Side-chain swaps in a minibinder against a thiol:disulfide interchange protein

The target is a thiol:disulfide interchange protein from Gammaproteobacteria.

Target sequence: MKALLSFVLLINGWLVADAQSIDQEVAATNTMSQYQAGIHYELINPAWPSDGGLPVVYEFFSYMCPGCFSFEPIMNQLESQSNGDETSMNFQIIKVPVALYPQWEPHAKTYYTLKMMGELDRVHQAFFAAIHQYKKQFRTLDDIAVWLSASFGINQKSFVDNANSFAVDSMMRKGQQMIKTMGINRLPTLVVDGKYKPNFDQLKTKNDILGITLYLTQANQ

Its binding site combines helical residues, including P66, F71, W104 and H107, with loops around M64, Y101, K135 to R139, I184 to P188, and F200. The binder has 94 residues.

Starting binder: DPPFLYFDLKDPKINFQQRFKAAGLSEAAAQFAYNMFKVQRGEADPVPPDELEEILESFSEEEQEKLLEVMQDVFFIQGLTDEEIESVYEEILN

The two are predicted to dock like this:
């Protein structure tokens, strides 16, 4: 009784106002923005396969990339507008760290390892800042493990063991396949739904980047 | 223009150009740094010491200091080791 009646009351009084208003406002804003295929975004062909769930915004980045650090406020805003509660389910975000050089491999593994350990949200911004604001040089997993322990109390052996796990190695290989297949040539890059790549050269502001990305999540809806 | 600088995964020259421009350094300074990167990687011939000195003297003292600082940062991001970076600086100073 309580679960069923509470569910019905929440749907009638709350979900109609919140979920549909947010989606309609975003969709209306996006259709009024005049985004053009071949100018503001490109098609990836063949598309990266969908699993049939929500549209995915992929971000290709590196902790070593200064522009990726500058891009984080945009990603934070996208995350705040993605699925955060039961009433606003529109898209999800998957970040893919790039390891162009052997020196970048510990940084990419750190991303997957912290995510797997449930520590990513706590550390992610600080790790970017350690590299770009504080000019710390992290050459090895052990270098990073020492910093994580000193700064966040994360166990060094646990971090290094997880970073060297088969699961992290598998995620690293999948990321390399995605970079190759989606033709990722520069960082940061967004790919929406595995098929739309916003062309940031044709966009001048953070709001433009947010707007086209949100528009593209709804393009086949 | 986007509100951030790209990192090009294919062409290191673009990364030197963008980072040097963002730092207020000349195109000539960016080309010098990129050439030293290529020399370190065996992709270009070493520059004779007298020519190196002449190129460096073409920059103001302020530009020389900033050039060396920015060049080290770009070398690190481009995947040079500390030993490789040090080797470039020893060549420049000798």
């Amino acid at each position: 009784m309580k679960a069923l009646l509470s569910f019905v009351l929440l749907i009638n009084g709350w979900l109609v106002a919140d979920a549909q208003s947010i989606d309609q406002e975003v969709a209306a804003t996006n259709t009024m923005s005049q985004y053009q295929a071949g100018i503001h975004y490109e098609l990836i062909n063949p598309a990266w396969p969908s699993d049939g769930g929500l549209p995915v915004v992929y971000e290709f980045f590196s902790y070593m990339c200064p522009g990726c650090f500058s891009f984080e406020p945009i990603m934070n805003q996208l995350e705040s507008q993605s699925n955060g509660d039961e009433t606003s389910m529109n898209f999800q975000i998957i970040k893919v760290p790039v390891a162009l050089y052997p020196q970048w491999e510990p940084h990419a593994k750190t991303y997957y390892t912290l995510k797997m350990m449930g520590e990513l949200d706590r550390v992610h911004q600080a790790f970017f800042a350690a590299i770009h604001q504080y000019k710390k040089q992290f050459r090895t997993l052990d270098d990073i493990a020492v910093w994580l322990s000193a700064s966040f109390g994360i166990n060094q052996k646990s971090f290094v063991d997880n970073a060297n796990s088969f699961a992290v190695d598998s995620m690293m290989r999948k990321g390399q396949q995605m970079i190759k297949t989606m033709g990722i040539n520069r960082l940061p890059t967004l790919v929406v739904d595995g098929k739309y790549k916003p062309n940031f050269d044709q966009l001048k502001t953070k709001n433009d980047i947010l707007g086209i990305t949100l528009y593209l999540t709804q393009a086949n809806q | 223009d986007p509100p951030f600088l790209y990192f090009d995964l294919k062409d290191p020259k673009i990364n030197f150009q963008q980072r040097f421009k963002a730092a207020g350094l000349s195109e000539a300074a960016a080309q010098f740094a990129y050439n030293m990167f290529k020399v370190q990687r065996g992709e270009a011939d070493p520059v004779p010491p007298d020519e190196l000195e002449e190129i460096l003297e073409s920059f103001s003292e302020e530009e020389q200091e900033k050039l060396l600082e920015v060049m080290q940062d770009v070398f690190f991001i481009q995947g040079l080791t500390d030993e490789e970076i040090e080797s470039v600086y020893e060549e420049i100073l000798n």

All structures and binding effects here come from computation, not experiment. Each design makes one swap in the baseline, the best binder so far, which at first is the starting sequence.

Problem. After swapping Y to W at position 6, how well is the binder predicted to bind?

Solution. Probably less well than before. In the binder's opening loop, Y6 hydrogen-bonds to target R186 and rests against R186 and F200. Tryptophan still touches R186 but loses the bond and F200, suggesting that its larger ring, with no hydroxyl, fits poorly.

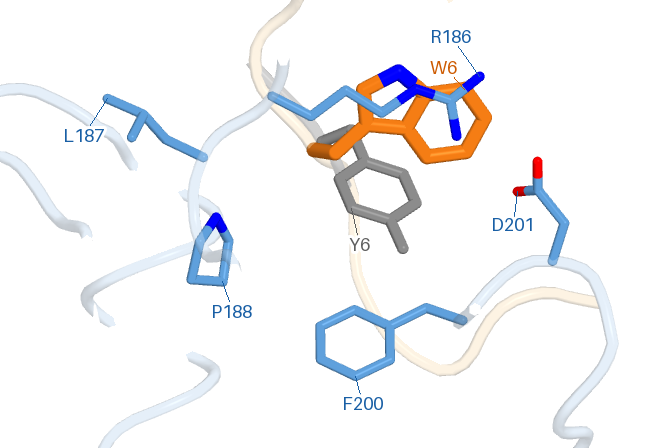
Y to W at position 6 near target R186 and F200, with the old side chain gray, the new one orange and target residues blue. Here and below, any dashes link polar atoms that lie close in one sampled model; the text goes by what most predictions agree on, which may be fewer bonds.

Problem. Does G to S at position 79 leave predicted affinity intact?

Solution. No, it drops sharply. G79, in the loop after binder helix 4, only grazes target Y101 and Q103. With serine, the binder cannot be placed reliably. The loop may need glycine's small size or backbone freedom.

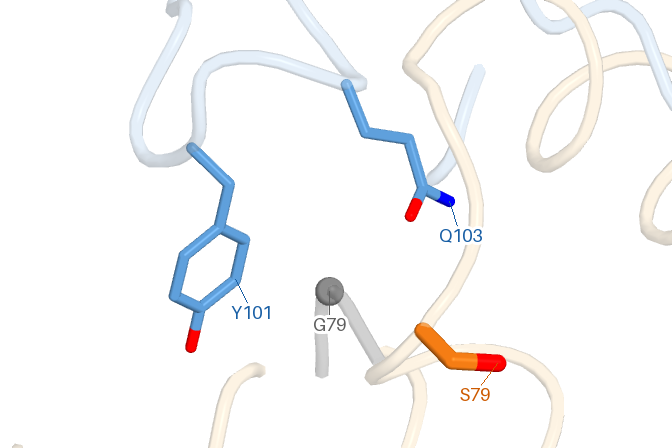
G to S at position 79, laid onto the baseline pose, near target Y101 and Q103.

Problem. Is the variant with G to M at position 79 predicted to be a poorer binder?

Solution. Yes, a much poorer one. Methionine finds no stable contact, and the binder shifts: its P2 and F7 reach target D201 and Y101, while its K10 leaves target N185. Small polar and long nonpolar replacements both fare badly, which points to glycine itself.

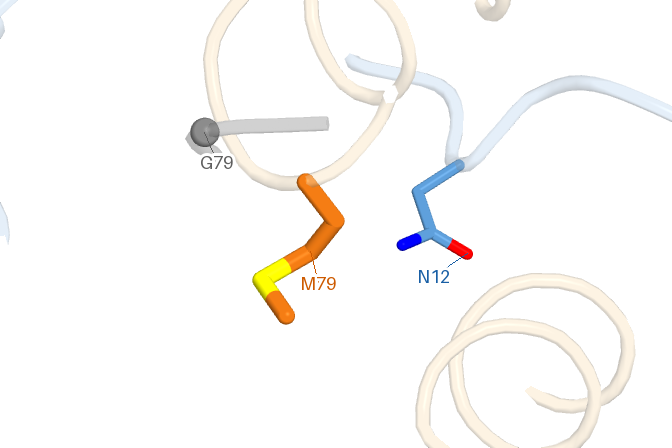
G to M at position 79, with the old binder laid onto the new pose and target N12 shown.

Problem. Is Y to N at position 6 expected to weaken or strengthen association?

Solution. It weakens the modelled association greatly, leaving no dependable pose. Asparagine can hydrogen-bond, but probably lacks the reach and flat surface that tyrosine offers target R186 and F200.

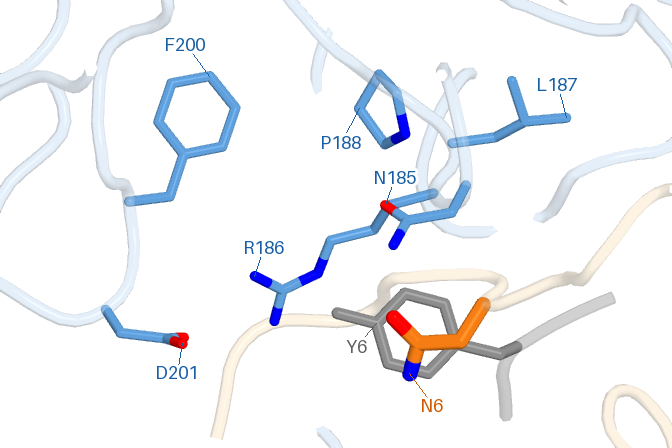
Y to N at position 6 near target R186 and F200.

Problem. After F to L at position 4, how well should the binder bind?

Solution. Probably less well. Binder loop residue F4 nestles among target G67, F71, P188, F200 and I209. Leucine keeps only F71 and F200, and binder Y6 loses its R186 hydrogen bond and F200 contact. The ring seems to fill this hydrophobic patch and steady its neighbour.

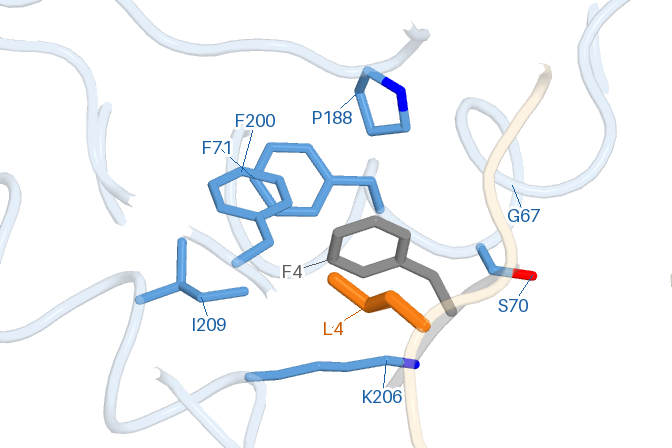
F to L at position 4 among target G67, F71, P188, F200 and I209.

Problem. Does D to E at position 8 preserve computed affinity?

Solution. No, it falls steeply. Binder loop residue D8 only brushes target N185 and R186. Glutamate leans on R186, but the pose moves. Despite new contacts for binder P2, Y6 and F7, binder I77 leaves target P66 and binder D82 loses its salt bridge to R139. Even with the charge unchanged, extra length appears to unsettle the fit.

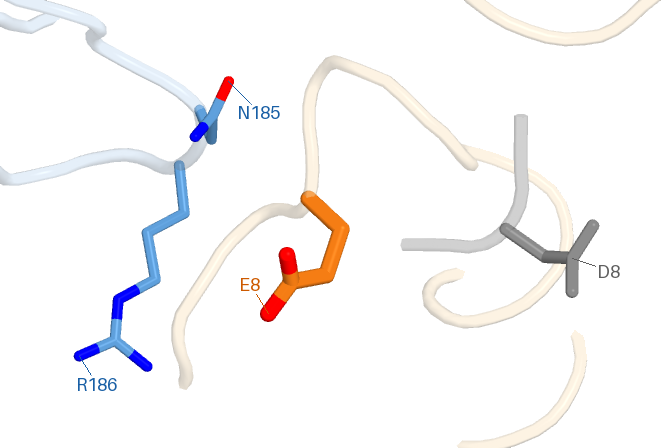
D to E at position 8 near target N185 and R186, with the old binder laid onto the new pose.

Problem. Does L to D at position 80 give a poorer predicted binder?

Solution. Yes, far poorer. Binder loop residue L80 has only glancing contact with target Q103 and R139, yet aspartate leaves the pose uncertain. Those contacts do not explain it; leucine may support the binder's own fold.

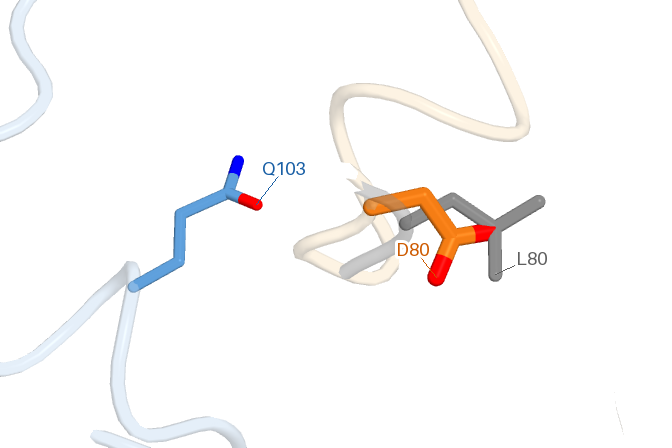
L to D at position 80, laid onto the baseline pose, near target Q103.

Problem. Does L to I at position 80 weaken or strengthen modelled association?

Solution. It weakens it greatly, again with no trustworthy pose. Isoleucine is hydrophobic too but branches nearer the backbone, so leucine's particular shape may be what matters.

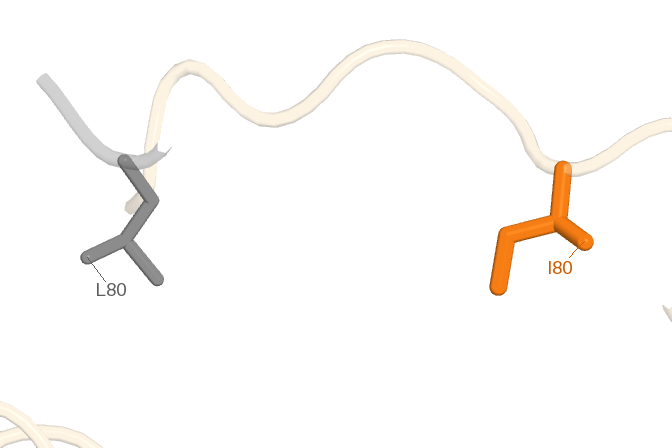
L to I at position 80, laid onto the baseline pose, with no target residue close enough to draw.

Problem. After D to L at position 1, how good is predicted binding?

Solution. Probably worse than before. At the binder's tip, either residue merely skims target D201, L203 and K204, and binder F7 gains contact with Y101. The contacts leave the decline unexplained.

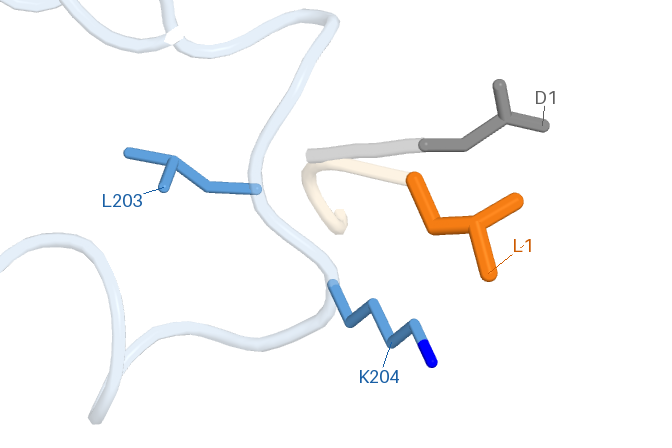
D to L at position 1 near target L203 and K204.

Problem. Does L to R at position 9 leave expected affinity intact?

Solution. No, it drops a long way. Binder loop residue L9 sits against target L100 and I184 through L187. Arginine keeps the backbone hydrogen bond to N185 and adds another bond there, but packs only against L100. Binder Y6 loses its bond to R186 and I77 leaves target P66. Gains elsewhere, including a salt bridge from binder D8 to R186, apparently cannot replace the hydrophobic fit.

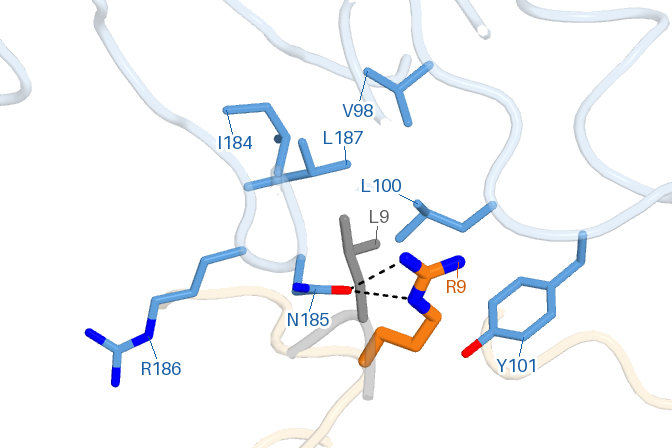
L to R at position 9 near target L100 and I184 through L187.

Problem. Is the variant with D to H at position 73 predicted to bind more poorly?

Solution. No, it binds better in the model and becomes the baseline. On binder helix 4, D73 forms a salt bridge with target K135, whereas histidine only lightly touches I131, H132 and K135. However, binder I77 gains target M64, the binder's L80 backbone hydrogen-bonds to R139, and its D82 presses against R139. Better seating of this region may outweigh the lost bridge.

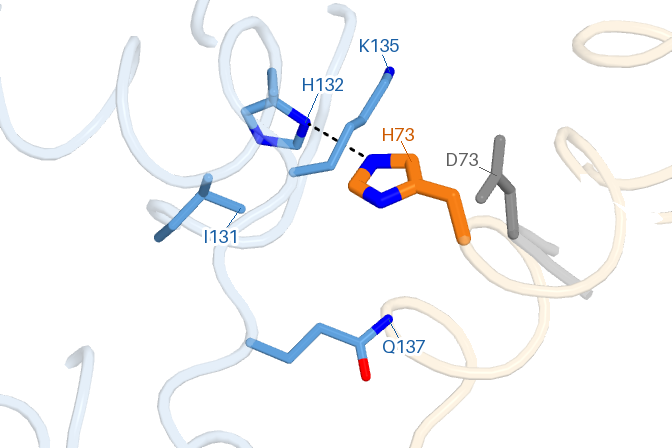
D to H at position 73 near target I131, H132 and K135.

Problem. Should F to Y at position 7 weaken or strengthen association?

Solution. It is predicted to weaken it. Both rings, in the binder's opening loop, lie against target C65 and W104, with a backbone hydrogen bond to L187. Unchanged contacts give no explanation, though burying a hydroxyl could be costly.

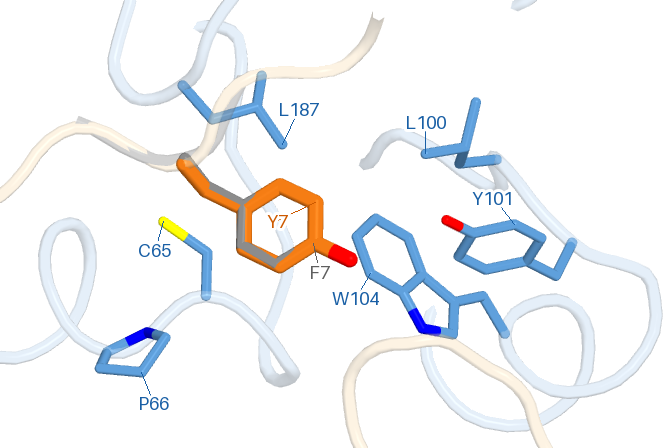
F to Y at position 7 near target C65, W104 and L187.

Problem. After Q to E at position 78, how well is the binder expected to bind?

Solution. Probably better, and the swap joins H73 in the baseline. Either residue, at the end of binder helix 4, hydrogen-bonds to target Y101, and charged glutamate may be the stronger acceptor. Binder F76 also gains target F138, although binder I77 leaves P66 and binder R19 approaches the similarly charged K135.

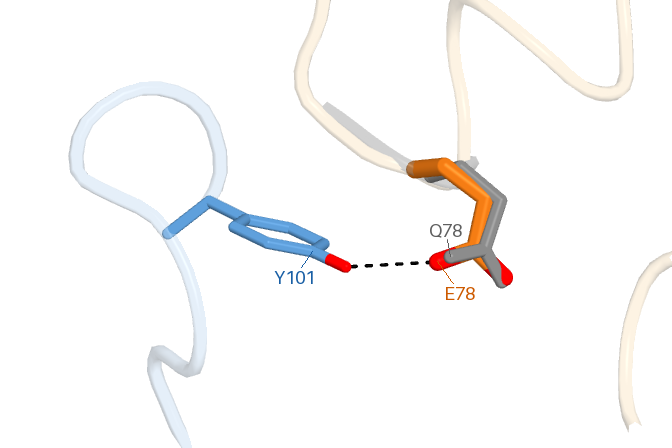
Q to E at position 78 beside target Y101.

Problem. Does Q to R at position 72 leave predicted affinity intact?

Solution. Yes, it is about the same, and the baseline keeps glutamine. On binder helix 4, Q72 hydrogen-bonds to target Q137. Arginine only grazes it, while binder I77 regains target P66. The bond seems dispensable, or its loss is offset.

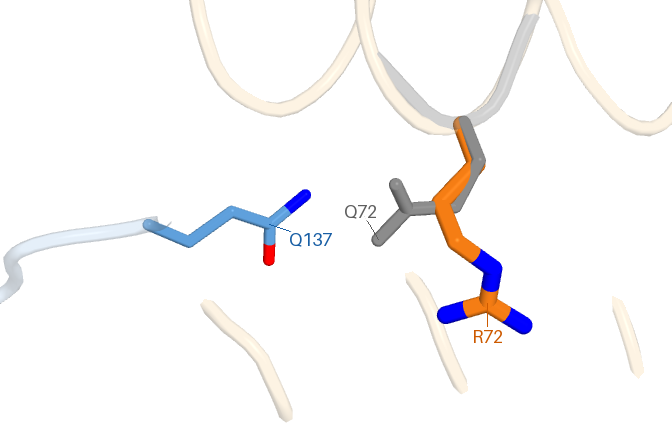
Q to R at position 72 near target Q137, with the old binder laid onto the new pose.

Problem. Does I to G at position 77 make a poorer binder in the model?

Solution. Yes, a far poorer one, with no reliable placement. Binder I77 rests on target M64, and its backbone hydrogen-bonds to W104. Glycine removes the hydrophobic side chain and may also loosen helix 4.

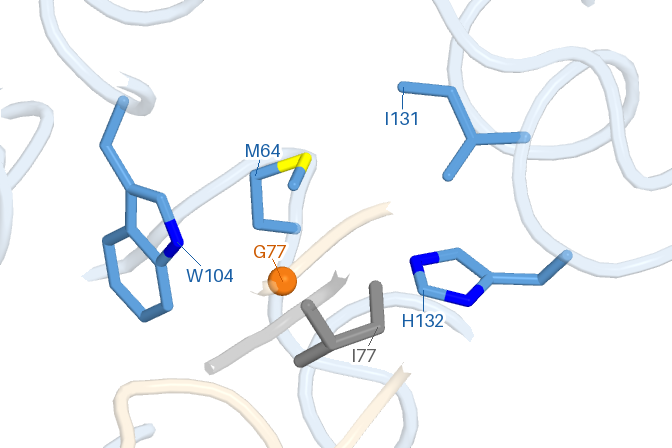
I to G at position 77, laid onto the baseline pose, near target M64 and W104.

Problem. Is P to D at position 12 predicted to weaken or strengthen association?

Solution. It weakens it greatly, and the pose becomes uncertain. P12, in binder helix 1, hardly meets target Y101, so contacts explain little. Proline's rigidity may position the preceding loop.

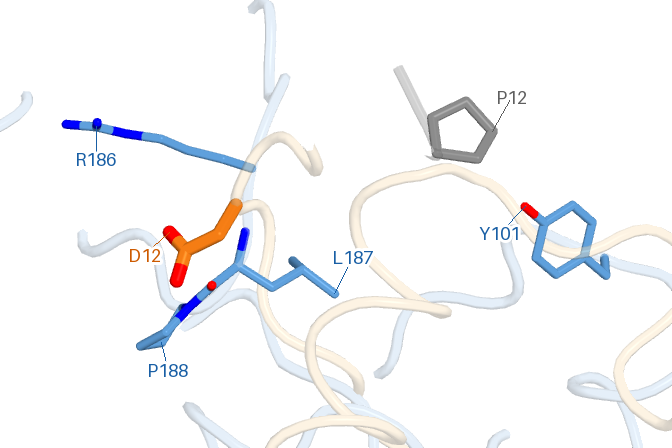
P to D at position 12, laid onto the baseline pose, near target Y101 and R186.

Problem. After F to Y at position 76, how well does the modelled binder bind?

Solution. Probably better, and the swap enters the baseline. On binder helix 4, tyrosine keeps phenylalanine's contacts with target M64, Q137, F138 and R139, and adds hydrogen bonds to H107 and the F138 backbone. Binder R19 also no longer crowds target K135. The hydroxyl likely helps because polar partners lie within reach.

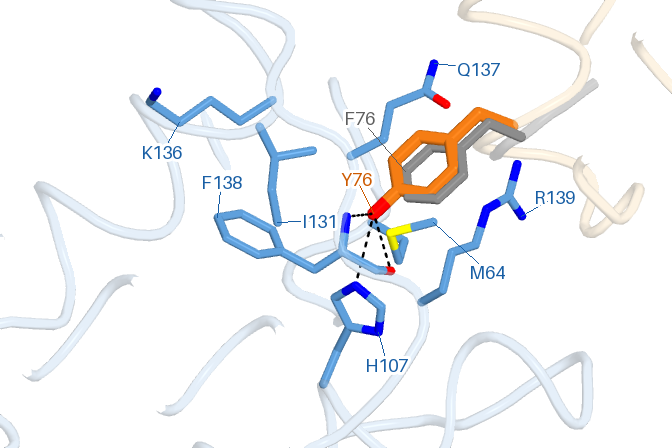
F to Y at position 76 near target M64, H107, F138 and R139.

The best design carries H73, Y76 and E78. It is predicted to bind far better than the start, with a confidently modelled interface.

Final binder: DPPFLYFDLKDPKINFQQRFKAAGLSEAAAQFAYNMFKVQRGEADPVPPDELEEILESFSEEEQEKLLEVMQHVFYIEGLTDEEIESVYEEILN

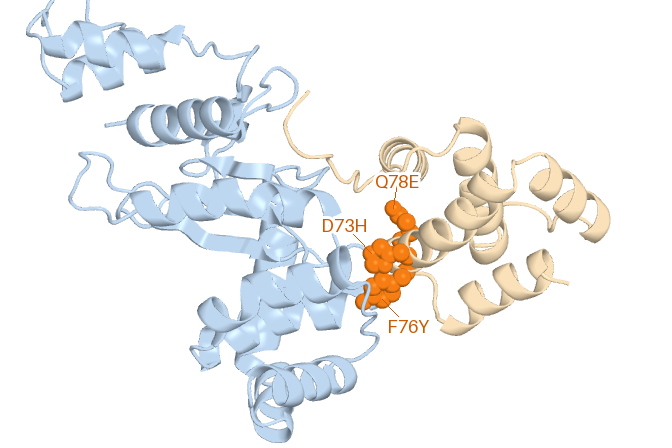
The final complex, with the target pale blue, the binder pale orange and side chains that differ from the start as orange spheres.

The predictions favor two main gripping regions. In the binder's opening loop, they favor F4 against target F71, P188 and F200, Y6 bonding to R186, F7 against C65 and W104, and L9 against L100 and I184. The backbones of F7 and L9 pair with target L187 and N185. On binder helix 4, they favor histidine at 73 near target I131, tyrosine at 76 bonding to H107 and F138, hydrophobic I77 on M64, and glutamate at 78 bonding to Y101. Beyond it, binder D82 pairs with target R139.

They disfavor a smaller side chain at binder position 4, a larger or much smaller one at 6, a hydroxyl at 7, arginine at 9 and glycine at 77. They also favor keeping binder D1, D8, P12, G79 and L80, where every swap tried lowers predicted binding even though the original residues scarcely touch the target.